# Mutating a nanobody against a bacterial 2Fe-2S ferredoxin-type protein

The target was a 2Fe-2S ferredoxin-type domain-containing protein from Bacteriovoracales.

Target sequence: MWQIKVKGLASGKVWTFGIQSDQLRTDILSFLRAQGLPIASSCSGKGQCEKCVFNESNLSCREWVKNWVGKEITFTYL

Starting nanobody, numbered sequentially along the chain: EVQLVESGGGVVQPGGSLRLSCVASRIGYILNAIAWYRQTPGNQRDWLATITTYGMTEYADSVKGRFTVSRDNAKNTVYLQMNSLRPEDTALYYCRDIIKGYWGQGTLVTVSS

The predicted pose of the binder on its target:
């Protein structure tokens, strides 16, 4: 089973989400928002969203779920 | 009850081109990340291409360079442009909204001389 772990630094919360096979083929932002996380959705697809960045430099709207399976994703403002 | 609707399938000679369209059955439903699949009898559906809500694209190796997925958000439509078609591309083609899990009914593409 594929999983992703998400950590929020502001809240101190940790989430673990299961990933279905077709969900590997979408972006991190769309996936996590569909799980109910309150991540800002101001990303225009141009890479200018500060609050949708994880691990200090990765734009969640520009990152594939499949590349982050089994890894830890940290959002500063969650 | 949202169903996706594919169109644009048909019969084409080898080397030919077709453009498939994917729309939602419900007025007001905004398409999310859309993936294209195809299926031949007796086999599972094979993933071909994805376009995300934010415009990232990815392709299966078998179609890379020949197929292009695109979206027109003003028309709420996703397209699959298929070029250099081969007999092995003959299949039923489906689109799927991979955020919500909705499927289309499929559109038949036949590549035959």
């Amino acid at each position: 089973m594929w999983q992703i772990k998400v950590k929020g630094l502001a809240s101190g919360k940790v989430w673990t989400f299961g990933i279905q096979s077709d969900q590997l083929r979408t972006d991190i932002l769309s996936f996590l928002r569909a799980q109910g996380l309150p991540i800002a959705s101001s990303c225009s697809g141009k890479g200018q969203c500060e609050k949708c960045v994880f691990n200090e430099s990765n734009l969640s709207c520009r990152e594939w779920v499949k590349n982050w399976v089994g890894k830890e994703i940290t959002f500063t403002y969650l | 009850e949202v169903q996706l609707v594919e169109s644009g399938g048909g019969v084409v000679q080898p080397g030919g081109s077709l453009r498939l369209s994917c729309v939602a059955s419900r007025i007001g439903y905004i398409l999310n990340a859309i993936a294209w699949y195809r299926q031949t009898p007796g086999n599972q559906r094979d993933w071909l291409a994805t376009i995300t809500t934010y415009g990232m694209t990815e392709y299966a190796d078998s179609v890379k360079g020949r197929f292009t997925v695109s979206r027109d958000n003003a028309k709420n439509t996703v397209y699959l442009q298929m070029n250099s078609l081969r007999p092995e591309d003959t299949a039923l083609y489906y689109c799927r909204d991979i955020i919500k899990g909705y499927w289309g009914q499929g559109t038949l593409v036949t590549v035959s001389s």

All structures and effects of mutations described here were computed predictions, not measurements.

## The three binding loops

The thing to know about the first candidate, A33N+Y54V+I98L, is that it strengthened the predicted interaction. Binder Ala33 had only grazed target Thr26, whereas Asn33 packed against it and hydrogen-bonded to target Asp27 and Ser30. Binder Val54 kept target Cys61 but exchanged Asp27 and Leu29 for Ser44, while Leu98 kept target Arg25 and Thr26 but left Asp22. Elsewhere, binder Asn32 gained a hydrogen bond to target Ser30, and binder Glu58 lost its salt bridge to target Arg25. The mutations were carried forward together as the incumbent, the design against which the next candidates were built and judged.

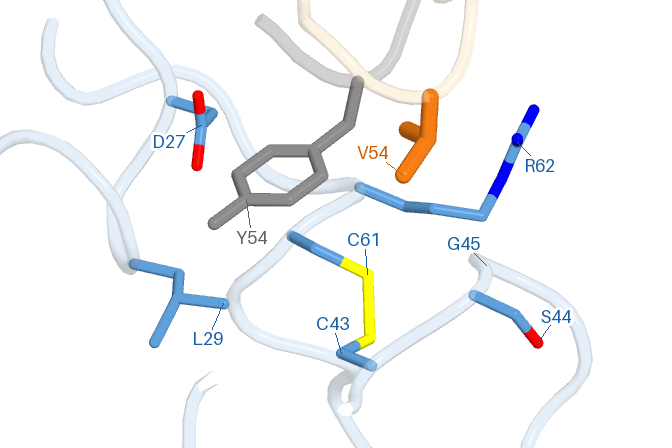
Y54V near target Asp27, Ser44 and Cys61, with the old side chain gray, the new one orange and target residues blue. Here and below, any dashes link polar atoms that lie close in one sampled model; the discussion ignores those that don't recur across predictions.

Introduced into this incumbent, V54Y+E58D+L98I was a large setback for predicted binding. Binder Tyr54 recovered target Asp27 and Leu29, and Asp58 preserved the salt bridge to target Lys66. However, Ile98 lost target Arg25, and the binder's CDR1 gave up its hydrogen bonds from Asn32 to target Ser30 and from Asn33 to the target Asp27 backbone.

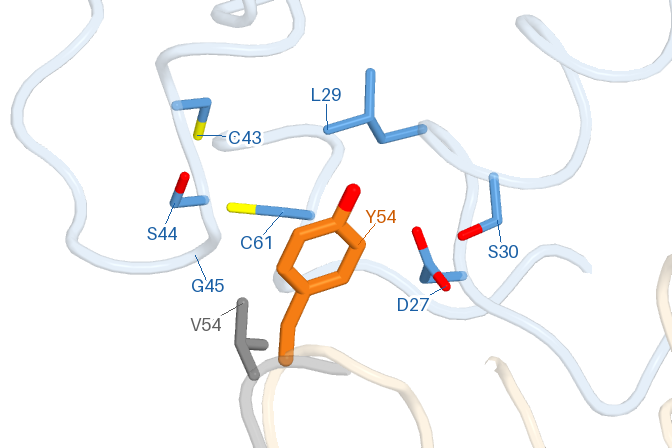
V54Y beside target Asp27, Leu29, Gly45 and Cys61.

With T50S+M56Y+I99L, the binder was predicted to bind far less avidly. Binder Ser50, lacking threonine's methyl group, no longer rested on target Trp64, and Tyr56 kept target Arg62 and Trp64 but lost Glu63. Leu99 met target Thr26 and Ser30 as isoleucine had, while binder Val54 slipped off target Cys61. Poorer CDR2 packing was one plausible cause.

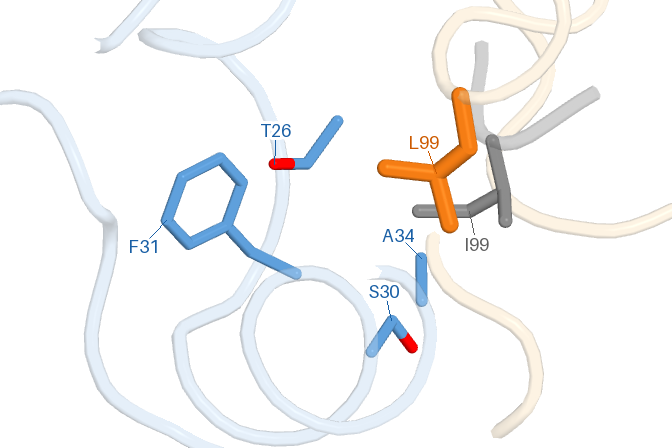
I99L among target Thr26, Ser30, Phe31 and Ala34.

When N32T+V54L+M56L was applied, modelled binding went down. Binder Thr32 did not replace asparagine's hydrogen bond to target Ser30, Leu54 traded target Ser44 for Cys43, and Leu56 lost target Glu63. Binder Asn33 also let go of the target Asp27 backbone, so even conservative mutations disturbed a residue they had left in place.

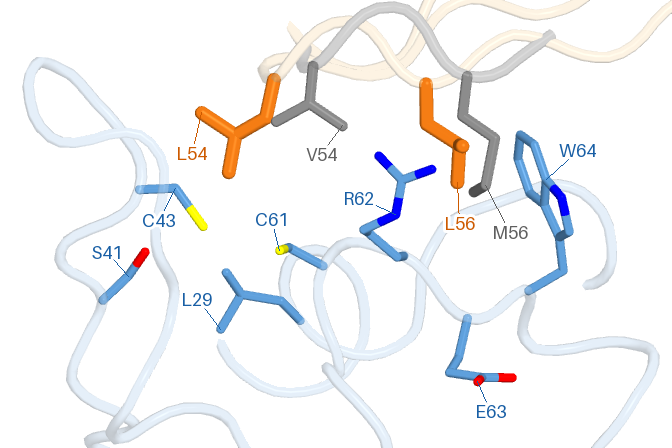
M56L and V54L near target Cys43, Cys61, Arg62 and Trp64.

## CDR1 and CDR3 around target Thr26

With N33A+L98I+I99L, the binder was expected to bind much less tightly. Binder Ala33 had no amide to offer target Asp27 and Ser30, and neighbouring Asn32 lost its hydrogen bond too. In the binder's CDR3, Ile98 lost target Arg25, and Leu99 shifted from target Thr26 toward Ala34.

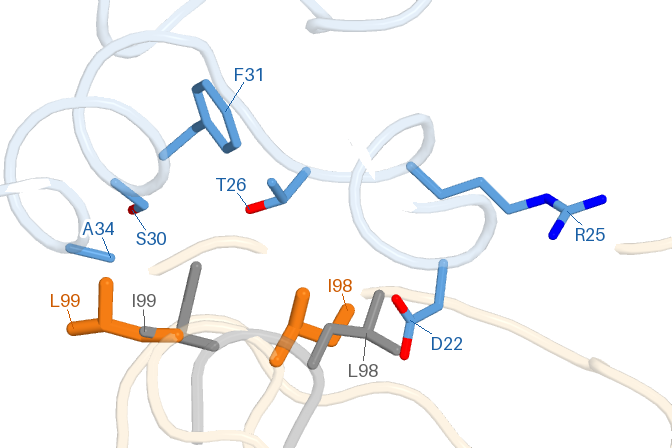
I99L and L98I facing target Arg25, Thr26, Ser30 and Ala34.

Binding-wise, the N33R+M56W+L98N candidate was predicted to be severely impaired. It could not be placed reliably on the target, so its contacts were unknown. Arginine may have been too long for the site of binder Asn33, and asparagine too polar to replace binder Leu98, but neither was tested alone.

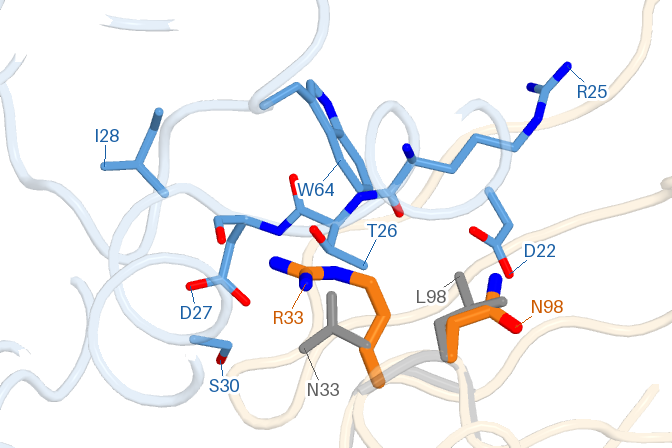
N33R and L98N laid onto the incumbent's pose, near target Arg25, Thr26, Asp27 and Ser30.

The thing to know about L98I alone is that it greatly weakened the predicted interaction. Binder Ile98 kept target Thr26 but lost Arg25. Binder Asn32 lost target Ser30, and Asn33 hydrogen-bonded to target Thr26 in place of the Asp27 backbone. Because leucine and isoleucine are isomers, shape probably mattered more than hydrophobicity here. This mutation could also have accounted for much of the loss in the earlier candidates that carried it.

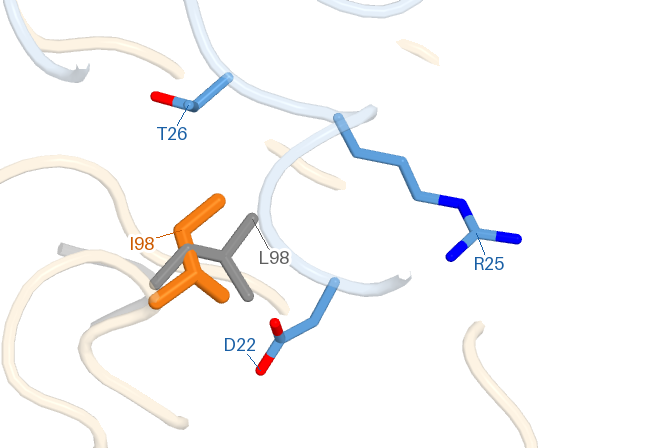
L98I beside target Asp22, Arg25 and Thr26.

Introduced into the incumbent, N32T+N33I+L98A was a setback for computed binding. Binder Thr32 made no lasting contact, Ile33 lay against target Thr26 without asparagine's hydrogen bonds, and the small Ala98 scarcely reached that threonine. The contacts did not explain why this cost less than L98I alone.

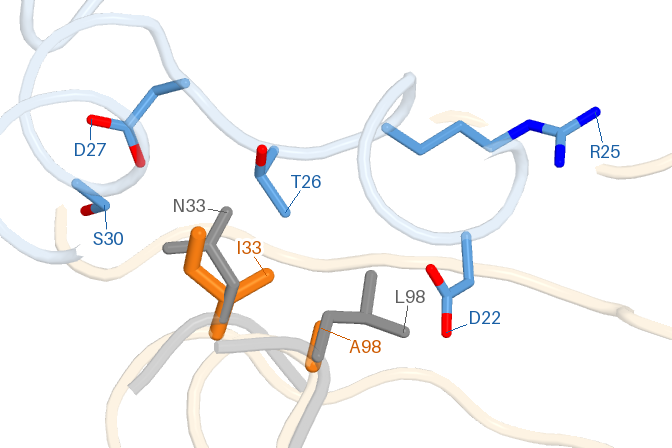
N33I and L98A near target Arg25, Thr26, Asp27 and Ser30.

With M56L+L98F+I99L, the modelled binder bound far less avidly, and no dependable arrangement of the complex emerged. All the new side chains were still hydrophobic. A phenyl ring may have been too bulky where binder Leu98 had met target Arg25 and Thr26, although the other mutations could have contributed.

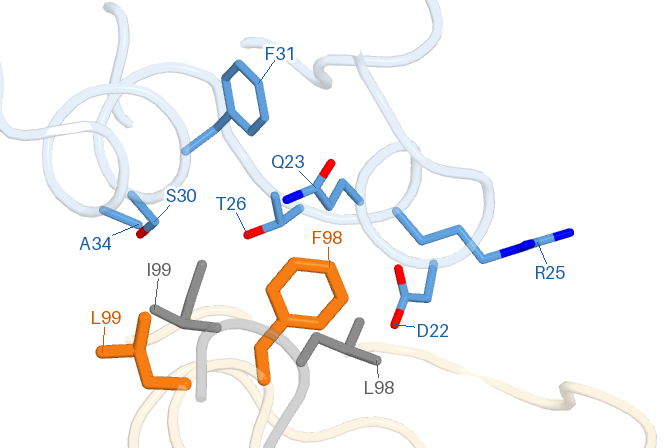
L98F and I99L near target Arg25, Thr26 and Ser30.

## The charged patch at target Lys66

When E58L+L98K+I99S was applied, predicted binding fell sharply. Binder Leu58 touched target Arg25, Trp64 and Lys66 but could not form glutamate's salt bridge. Binder Lys98 hydrogen-bonded to the target Asp22 backbone, yet brought a positive charge close to target Arg25. Binder Ser99 lost isoleucine's packing on target Thr26 and Ser30.

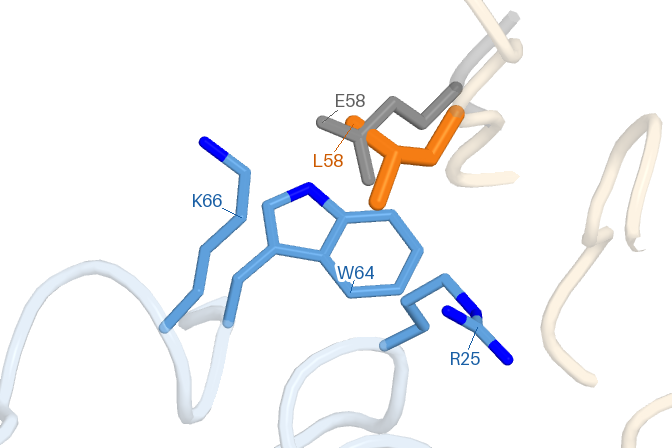
E58L among target Arg25, Trp64 and Lys66.

With E58D, the binder was expected to bind more tightly, and this candidate became the incumbent. Like glutamate, binder Asp58 lay against target Trp64 and paired with target Lys66, so the contacts did not explain the gain. A shorter side chain may have sacrificed less freedom in forming the same salt bridge. The mutation had already appeared in V54Y+E58D+L98I, a reminder that a losing combination can conceal a useful change.

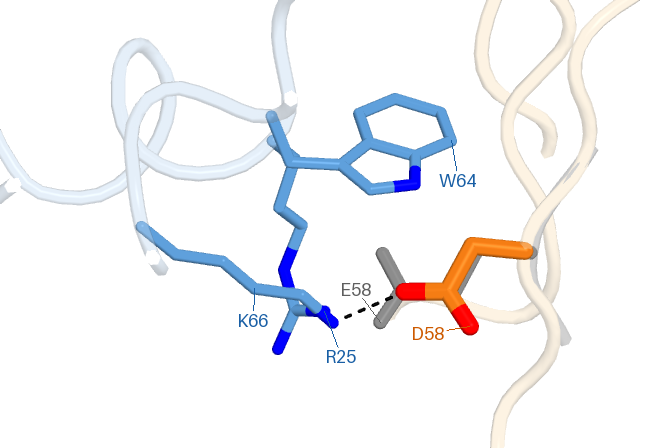
E58D beside target Trp64 and Lys66.

## The loops surrounding target Asp27

Binding-wise, the N33H candidate was predicted to be badly impaired, and its position on the target was uncertain. Histidine can donate and accept hydrogen bonds, but its ring presumably could not reproduce the fit of binder Asn33 among target Thr26, Asp27 and Ser30.

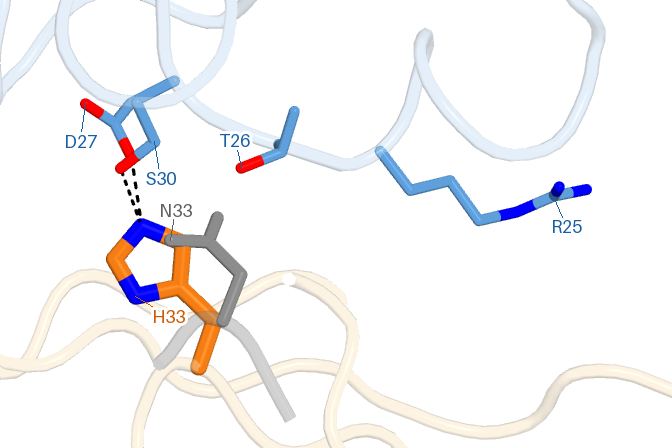
N33H near target Thr26, Asp27 and Ser30.

The thing to know about N32K+V54L+R96F is that it greatly weakened the computed interaction. Binder Lys32 lost the hydrogen bond to target Ser30, while Leu54 kept valine's partners, target Ser44 and Cys61. Binder Phe96 still touched target Asp22 but offered a nonpolar ring where arginine had made a salt bridge. Binder Asn33 again lost the target Asp27 backbone.

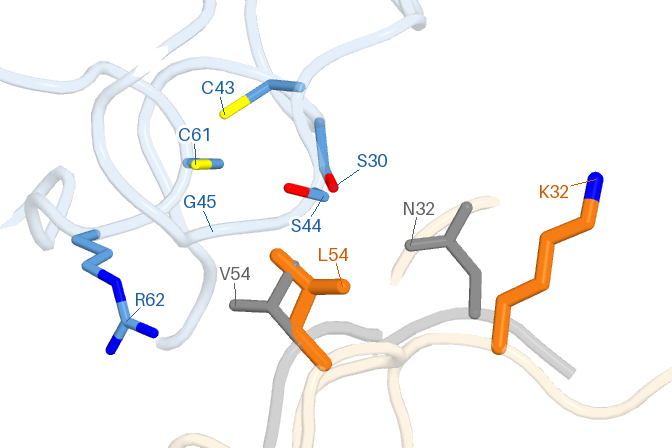
V54L and N32K near target Ser30, Ser44 and Cys61.

Introduced into the incumbent, T52N+M56H+R96H was an improvement for predicted binding. Binder Asn52 kept threonine's packing on target Asp27 and Trp64 and added hydrogen bonds to target Asp27 and the Cys61 backbone. Binder His56 lost target Glu63 but stayed against Arg62 and Trp64 and bonded to the Arg62 backbone. Binder His96 replaced the salt bridge to target Asp22 with a hydrogen bond, and binder Leu98 now touched that aspartate too, though Asn32 lost target Ser30. The new CDR2 hydrogen bonds were a plausible source of the gain, but no mutation was isolated. All three entered the new incumbent.

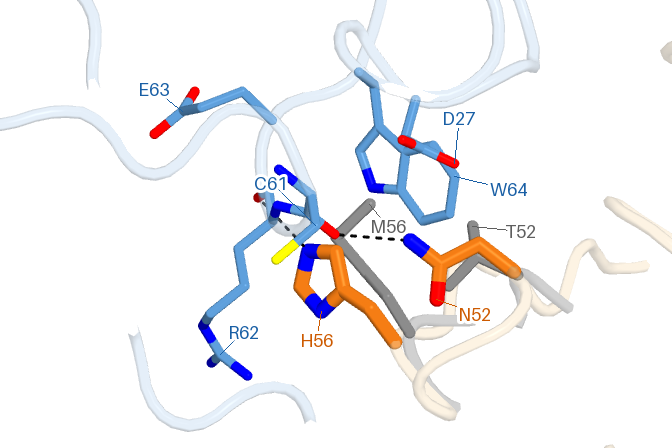
M56H and T52N beside target Asp27, Cys61, Arg62 and Trp64.

## From target Trp64 across to Asp22

With D58F, the binder was expected to bind much less tightly. Binder Phe58 packed against target Trp64 and Lys66, but the salt bridge was gone. Binder Asn52 also lost target Trp64, and Asn33 lost the target Asp27 backbone. Aromatic packing apparently could not substitute for a negative charge here.

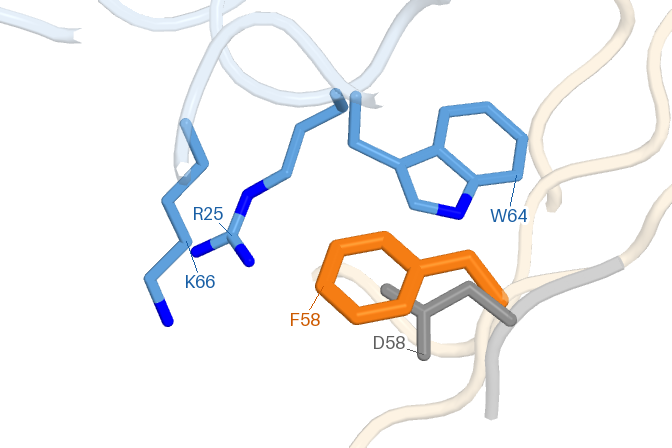
D58F among target Arg25, Trp64 and Lys66.

Binding-wise, the L98V candidate was impaired in the prediction. Binder Val98 retained target Asp22 and Thr26 but fell short of Arg25. Like L98I, this suggested that leucine's reach suited the site better than a side chain branching close to the backbone.

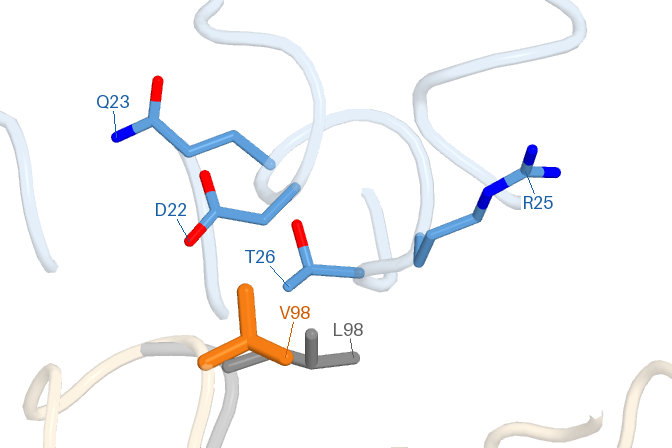
L98V beside target Asp22, Arg25 and Thr26.

The thing to know about N33Q is that it sharply weakened the predicted interaction. Binder Gln33 made the same kinds of contact with target Thr26, Asp27 and Ser30, and only binder Ile99 lost a partner, target Ser30. That hardly explained so large a drop, although the extra methylene may have strained the fit.

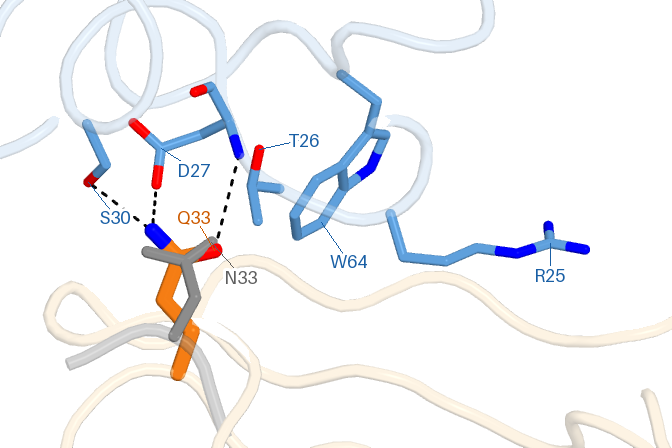
N33Q among target Thr26, Asp27 and Ser30.

Introduced together, T50S+D58Y+L98R was a major setback for modelled binding and left no trustworthy structure of the complex. It trimmed a binder side chain that had rested on target Trp64, removed the acid paired with target Lys66, and put a positive charge where leucine had met target Arg25. Any of these could have contributed.

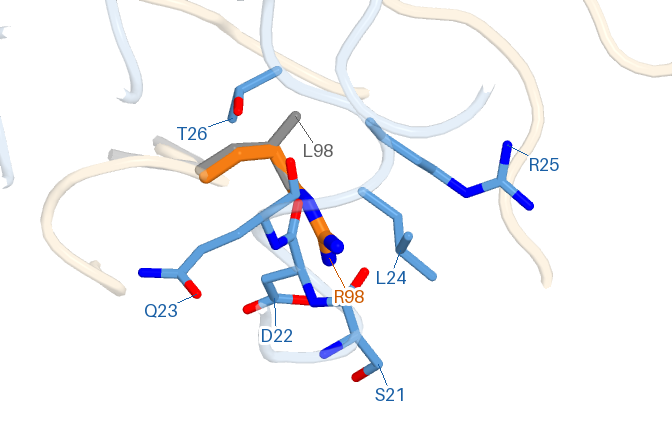
L98R laid onto the incumbent's pose, near target Asp22, Arg25 and Thr26.

With N52D, the binder was predicted to bind far less avidly and could not be positioned with confidence. Aspartate resembles asparagine in shape, but it is negatively charged and lacks the amide's hydrogen-bond donor. Binder Asp52 would probably have repelled target Asp27 and lost the bond to the target Cys61 backbone.

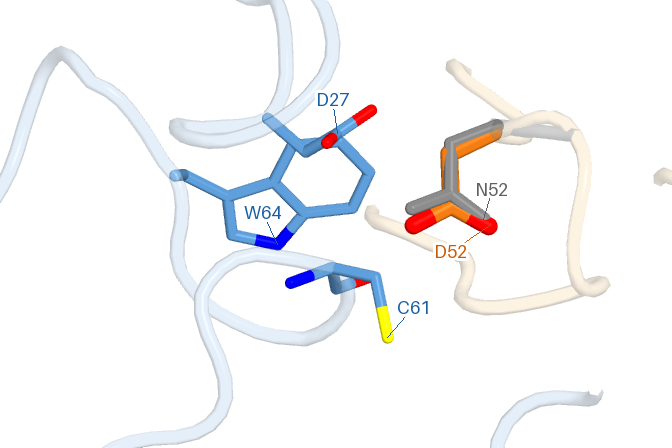
N52D laid onto the incumbent's pose, near target Asp27, Cys61 and Trp64.

## The whole interface

The best design carried A33N+T52N+Y54V+M56H+E58D+R96H+I98L. It was predicted to bind far better than the starting nanobody, with a confidently modelled interface.

Final sequence: EVQLVESGGGVVQPGGSLRLSCVASRIGYILNNIAWYRQTPGNQRDWLATINTVGHTDYADSVKGRFTVSRDNAKNTVYLQMNSLRPEDTALYYCHDLIKGYWGQGTLVTVSS

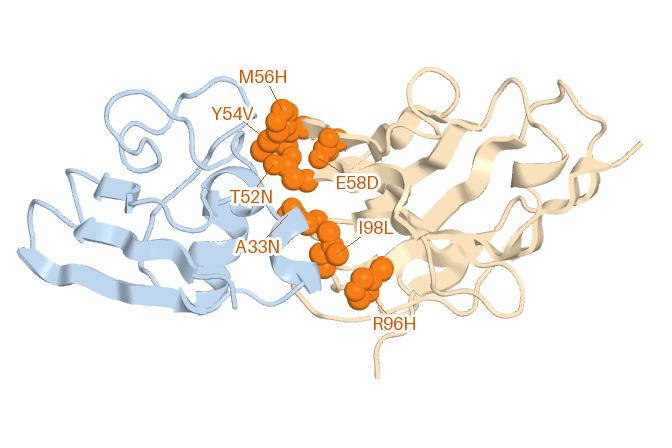
The final complex, with the target pale blue, the binder pale orange and side chains that differ from the start as orange spheres.

The predictions favored compact, neutral amides around target Asp27, supplied by binder Asn33 and Asn52. They also favored leucine at binder position 98, against target Asp22, Arg25 and Thr26, and an acid at binder position 58, preferably aspartate, facing target Lys66. Single mutations supported each of these choices.

The evidence for the rest came only from combinations or contacts. Binder Thr50 and His56 packed on target Trp64, Val54 met target Ser44 and Cys61, and His96 gave target Asp22 a polar partner. Binder Ile99 covered target Thr26 and Ser30, and the never-mutated framework Trp47 lay against target Arg25.

The predictions disfavored larger side chains at binder position 33, a negative charge at 52, loss of the acid at 58, and even close relatives of leucine at 98.